Mutational analysis of a minibinder against a DUF2116 family Zn-ribbon protein

The target is a DUF2116 family Zn-ribbon domain-containing protein from Bacteroidota.

Target sequence: MEKVCKECGDKFAGRSDAKFCSDQCRSSFNNKENGYQSSYVRKINAVLRRNRKILSDLNTAEGTEVTASELGRKGFDFEFFTTTYTTPKGEMYQYCYDQGYIEKEPDVFVLVSMEDYD

Starting binder sequence: SEEDEIYIAMYRYTRLFQRNAHRMSLEELRELYRRLAELYREARELGMSERYLGNIERLMERVRAEIRLRQ

Predicted complex (target, then binder):
Amino acid sequence: MEKVCKECGDKFAGRSDAKFCSDQCRSSFNNKENGYQSSYVRKINAVLRRNRKILSDLNTAEGTEVTASELGRKGFDFEFFTTTYTTPKGEMYQYCYDQGYIEKEPDVFVLVSMEDYD
Amino acid sequence: SEEDEIYIAMYRYTRLFQRNAHRMSLEELRELYRRLAELYREARELGMSERYLGNIERLMERVRAEIRLRQ
């Protein structure tokens, strides 16, 4: 069956499900596609994992309080979180996966965990 | 300390943008961008880490993107 390679555009003979004329073209195409998405996704994931680890490492006891300076010094990025929860009273929690925080006073945060949420 | 002031300012600019970007005027967004650029320069002069400088740069790019959407 005559087909057109998705990477180079050359005609080639292949099975009905073949998309590329060679392993080289398959690898080149996949690297371009995966490279764009993988790089951006990896960057955001790294930030979120770092944020979670910072919160987890600092949260050594129930009711732990930290300052914006302490979080900043650890490299915490306040822009990135996975979810928020707002209580009926308007108190807003931010979570990086299962580790979170709530601002109780200007620049002062109480650390929380979803396991405590139970 | 001078670094602590940077960390606090960065937190406050981040929160300001997160909560208010949709309501900020073009002039307010441009002022925020200018303040972030100053913060970046100060952080660089203090020798703060490249990772932290990257945090500032990312917010600056988000603010710049919002400005472009308004034009």

All structures and binding outcomes described here come from computation, and none has been measured.

1. The first variant carries R15H and Q18N in binder helix 1 and is predicted to be neutral. Position 15 has no stable target contact as either arginine or histidine. Q18 hydrogen bonds to the backbone of target F78 and E79, whereas the shorter N18 only grazes those residues and F81, suggesting that the bonds are dispensable. The starting design remains the parent, the best design so far, to which subsequent mutations are applied.

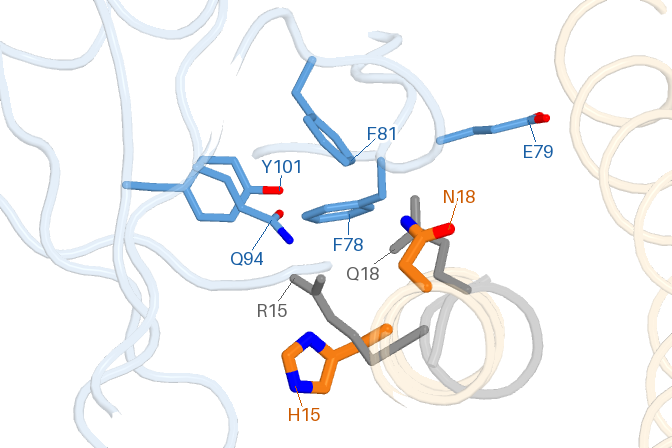
Q18N and R15H near target F78, E79, F81, Q94 and Y101, with old side chains in gray, new ones in orange and target residues in blue. Here and below, any dashes link polar atoms that lie close in one sampled model; a bond that most other predictions lack is treated as absent in the text.

2. With Y7W and R12L in helix 1, the modelled interface deteriorates. In the parent, Y7 lies against target S69, G72 and R73, and R12 forms a salt bridge with target D107. The variant cannot be placed reliably on the target and is discarded. The bulkier ring, the lost charge or both could be responsible.

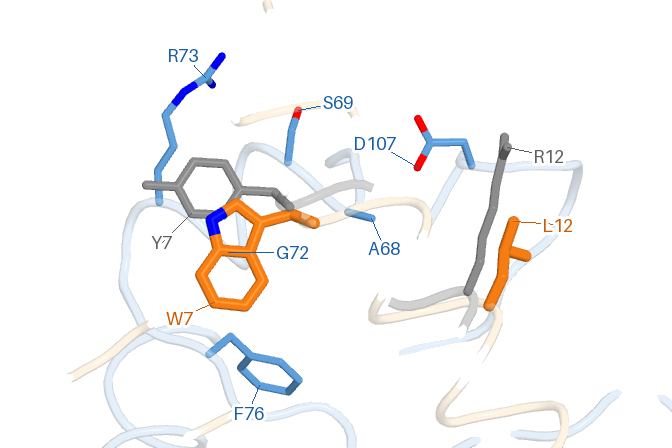
Y7W and R12L with target A68, S69, G72, R73, F76 and D107.

3. L26V, in helix 2, leaves the score essentially unchanged. Neither side chain engages the target consistently, which probably explains the tolerance. Binder R58 gains a contact with target F80 without evident benefit, and the parent stands.

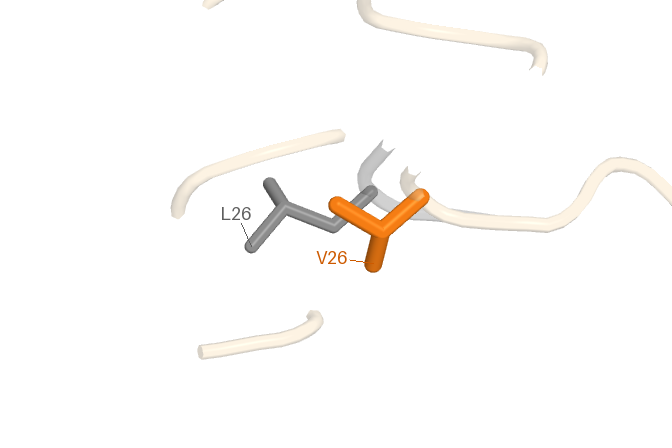
L26V, with no target residue near enough to be drawn.

4. Combining Y11N in helix 1 with R58Y in helix 3 is predicted to be deleterious. The Y11 ring sits among target A68, F78, E103 and F109 and hydrogen bonds to E103, while R58 pairs with target D77. Asparagine probably cannot fill the space of the ring, and tyrosine lacks arginine's charge. The variant has no dependable bound structure, however, and is dropped without either mutation being singled out.

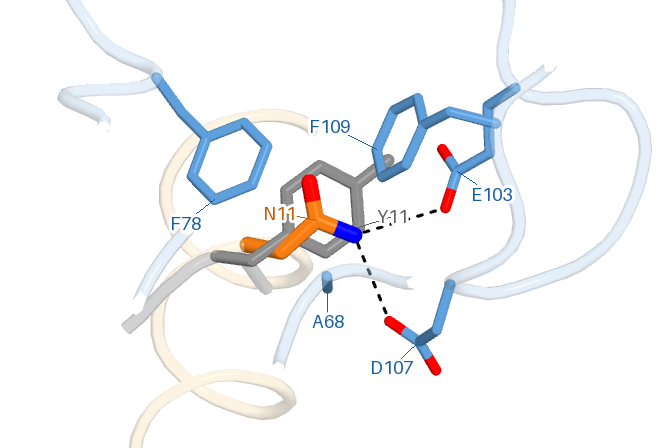
Y11N beside target A68, F78, E103, D107 and F109.

5. The predicted effect of R19H, in helix 1, is negligible. Neither residue holds a persistent contact with the target. Binder Y11 loses its packing against target E103 at no apparent cost, and the mutation is not retained.

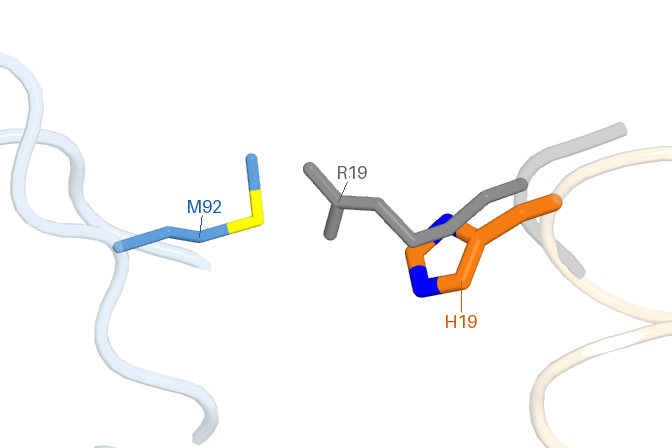
R19H shown with target M92.

6. N55G, in helix 3, is predicted to be neutral and is not adopted. N55 hydrogen bonds to the backbone of target G75 and rests against target D77, whereas glycine keeps neither interaction. These contacts therefore appear to contribute little.

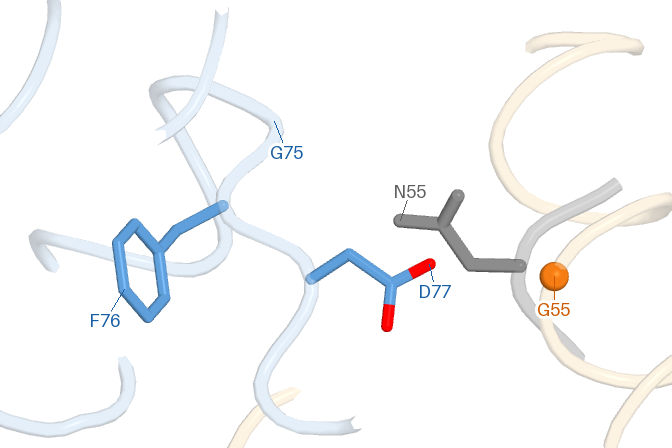
N55G alongside target G75, F76 and D77.

7. A variant with D4A in helix 1 and R58Q in helix 3 scores about level with the parent, which is kept. D4 contacts target S69 and forms a salt bridge with target R73; alanine merely brushes S69. Q58 replaces the salt bridge to target D77 with a hydrogen bond to target E79, and binder R12 gains a salt bridge with target E103. The new polar interactions may offset the lost ones.

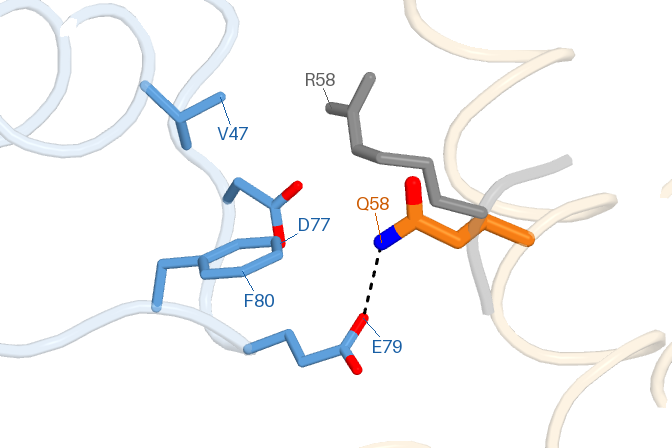
R58Q with target V47, D77, E79 and F80.

8. Mutating the same positions with D4Q and R58I gives a variant that is inferior by the score. Its placement is uncertain, and it is rejected. The charges that pair with target R73 and D77 are gone, but variant 7 tolerates that loss. Isoleucine may be poorly suited to the acidic target loop because its side chain cannot hydrogen bond, although D4Q could equally be the cause.

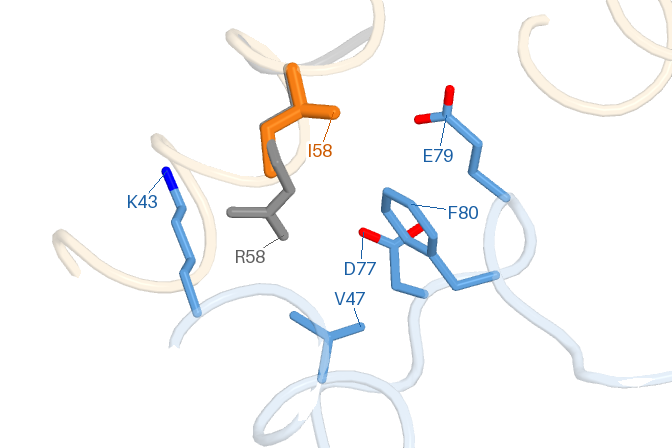
R58I near target K43, V47, D77, E79 and F80.

9. R12A, in helix 1, has no appreciable predicted effect, so the parent is unchanged. The salt bridge with target D107 disappears, as does the bond from binder Q18 to the target E79 backbone, while binder R58 gains packing against target F80. The D107 pairing seems optional, so its loss alone is unlikely to explain variant 2.

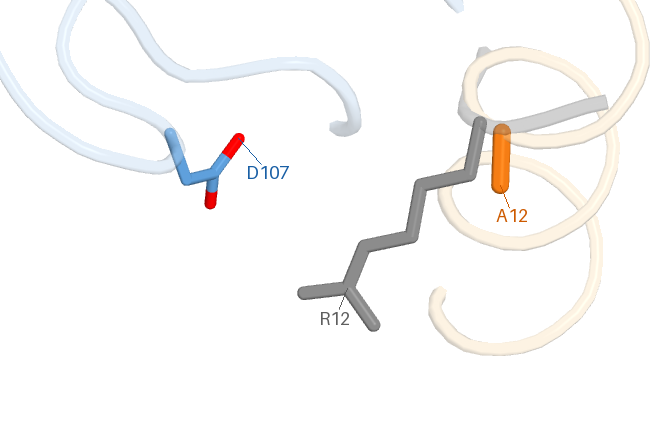
R12A next to target D107.

10. R15M, in helix 1, is predicted to be neutral. Methionine reaches the ring of target F78, whereas arginine has no lasting contact, and binder R58 again meets target F80. A nonpolar side chain suits an aromatic neighbour, but the added packing brings no clear gain and the mutation is set aside.

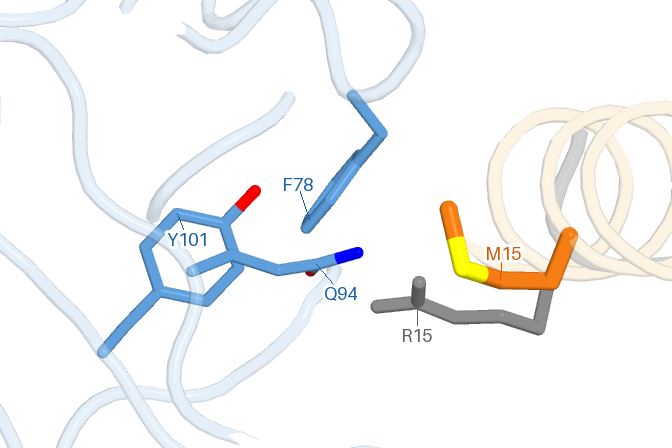
R15M with target F78, Q94 and Y101.

11. The variant L16F, in helix 1, is superior by the score and becomes the parent. Neither leucine nor phenylalanine makes a stable target contact, so the contacts do not explain the result. An effect on the binder's own helix packing is possible but conjectural.

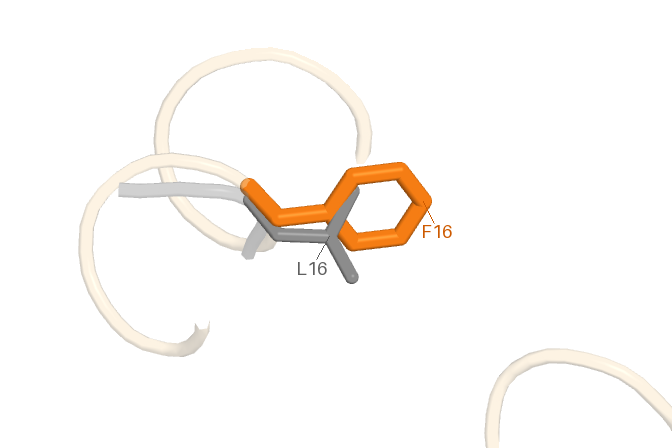
L16F, with no target residue within drawing range.

12. D4N, in helix 1, has a negative predicted effect and is not kept. Asparagine preserves the approximate shape of D4, which lies against target S69, but removes the charge that pairs with target R73. No reliable complex is obtained. The lost salt bridge cannot be the whole explanation, since D4A is tolerated alongside R58Q in the earlier parent; the requirement may depend on the replacement and its context.

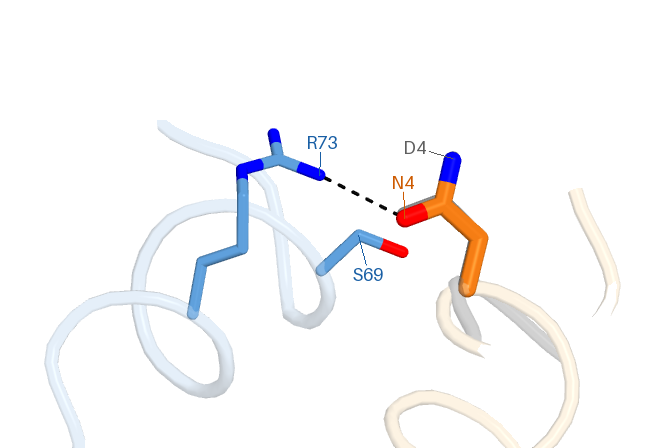
D4N beside target S69 and R73.

13. Together, Y7Q and Y11H in helix 1 are predicted to be strongly deleterious. In the parent, these tyrosines cover target helix residues A68, S69, G72 and R73 and extend to F78, E103 and F109. Smaller, more polar side chains probably cannot reproduce this broad packing, though their separate effects are unknown. The variant lacks a trustworthy binding geometry and is discarded.

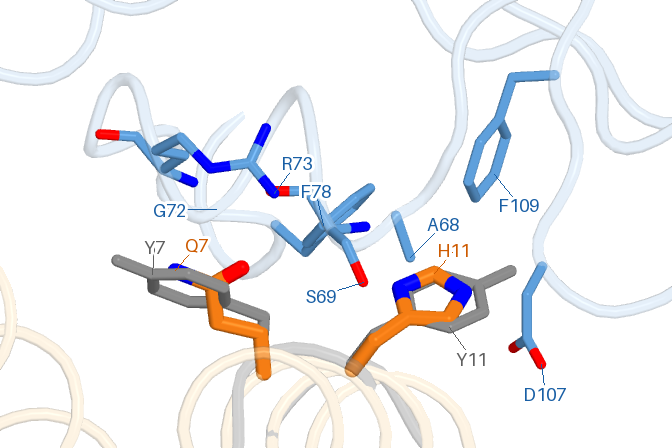
Y11H and Y7Q, laid onto the parent's pose, with target A68, S69, G72, R73, F78, D107 and F109.

14. E42R, in helix 2, makes little difference to the score and is not taken up here. The charge is reversed, but neither residue interacts steadily with the target, which is consistent with the neutral result.

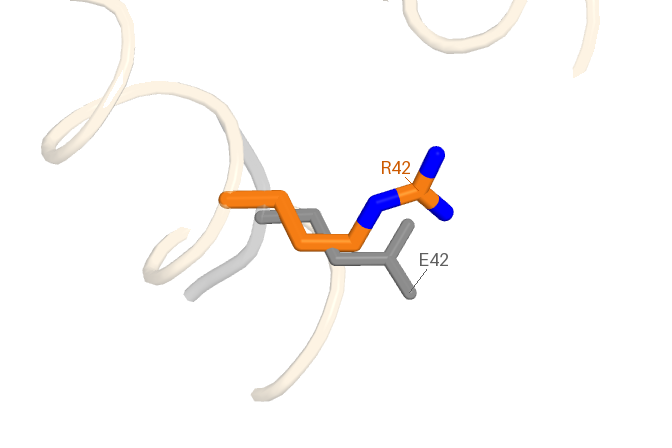
E42R, with no target residue close enough to appear.

15. With Q18Y in helix 1, the modelled interface neither improves nor deteriorates. A hydrogen bond to the target F78 backbone gives way to hydrogen bonding and packing with target E79. Elsewhere, binder I8 meets target S69 and binder R58 pairs with E79, but binder N55 loses its contacts with target G75, F76 and D77. Gains and losses may cancel, and the parent stays.

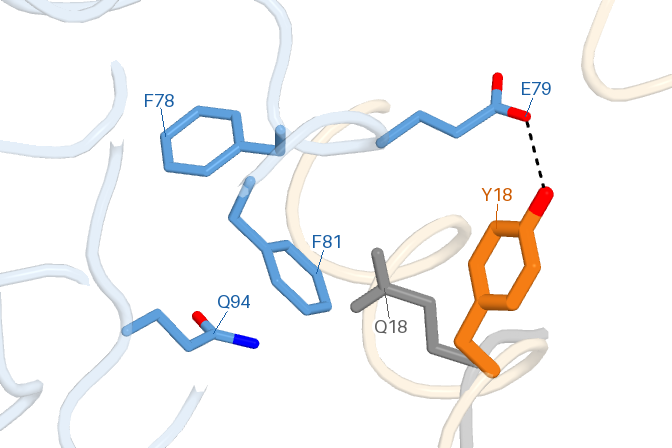
Q18Y among target F78, E79, F81 and Q94.

16. R51V, in helix 3, is predicted to be beneficial. R51 lies against target R50, bringing two positive charges together. Valine keeps the packing without the charge, so relief of electrostatic repulsion is the likely explanation. The parent now carries L16F and R51V.

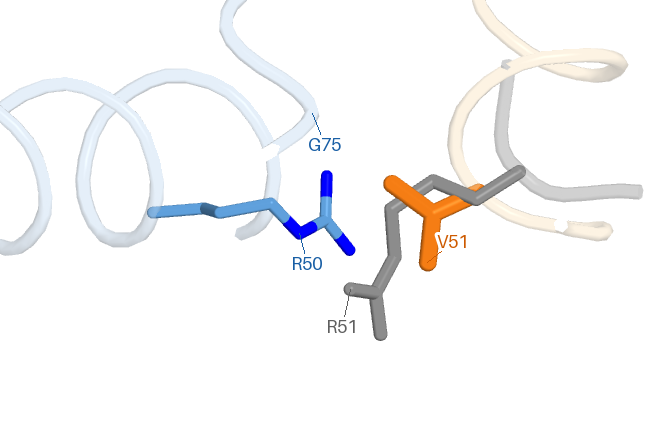
R51V with target R50 and G75.

17. When R15K in helix 1 is combined with E42R in helix 2, the modelled interface improves, and both mutations pass into the parent. R15, which by this stage hydrogen bonds to target Q94, becomes a lysine that only skims target F78, Q94 and Y101. Position 42 still has no stable contact, and the salt bridges from binder R12 to target D107 and binder R19 to target E103 are lost. These changes do not account for the gain. The neutrality of E42R in variant 14 points toward R15K or the combination, but R15K is not tested alone.

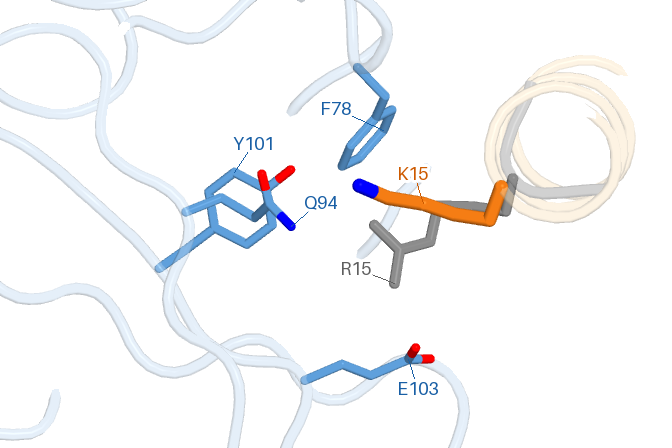
R15K near target F78, Q94, Y101 and E103.

18. The predicted effect of Q18L, in helix 1, is positive, and the mutation is kept. Leucine trades a hydrogen bond to the target E79 backbone for packing against that residue. Binder R12 regains its salt bridge with target D107 and binder K15 forms one with target E103, while binder R58 leaves target F80. Because asparagine and tyrosine bring no gain here in earlier parents, the benefit may reflect an aliphatic fit against the nonpolar part of E79, the accompanying salt bridges, or both.

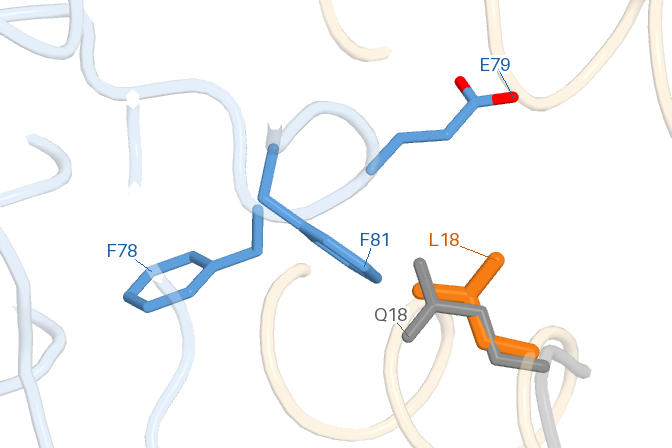
Q18L beside target F78, E79 and F81.

The best design overall carries R15K, L16F, Q18L, E42R and R51V. It is far superior to the starting design by the score, and its interface is predicted with confidence.

Final binder sequence: SEEDEIYIAMYRYTKFFLRNAHRMSLEELRELYRRLAELYRRARELGMSEVYLGNIERLMERVRAEIRLRQ

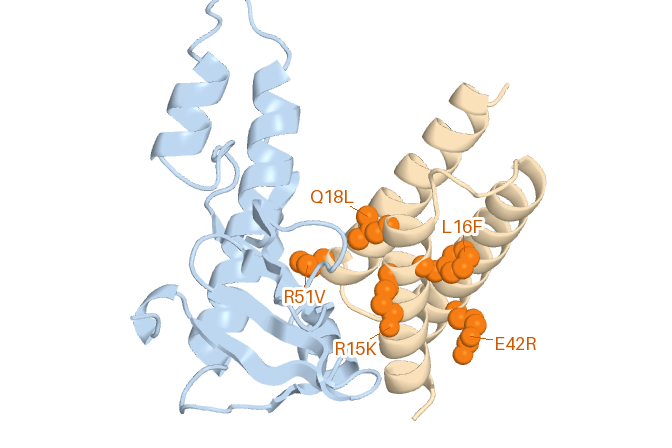
The whole final complex, with the target in pale blue, the binder in pale orange and side chains that differ from the start as orange spheres.

For this target, the predictions favor an aromatic core on binder helix 1, with Y7 against target S69, G72 and R73, and Y11 among target A68, F78, E103 and F109. Further along, binder T14 rests on target F78 and E79, and leucine is the preferred residue tested at position 18. Complementary charges surround this core, with binder D4, R12 and K15 pairing with target R73, D107 and E103, respectively, although the R12 pairing appears dispensable.

On helix 3, the predictions favor an uncharged side chain such as valine at position 51, facing target R50, and are compatible with a hydrogen bond donor, arginine or glutamine, at position 58 near target D77 and E79. Binder Y52 adds packing on target G72, while binder N55 bonds to the target G75 and F76 backbone but seems replaceable. Binder F16 is favored for reasons the contacts do not reveal.

The predictions argue against placing arginine at position 51 and against D4N. They also counsel against replacing Y7 or Y11, or putting isoleucine or tyrosine at position 58, although that evidence comes entirely from paired mutations.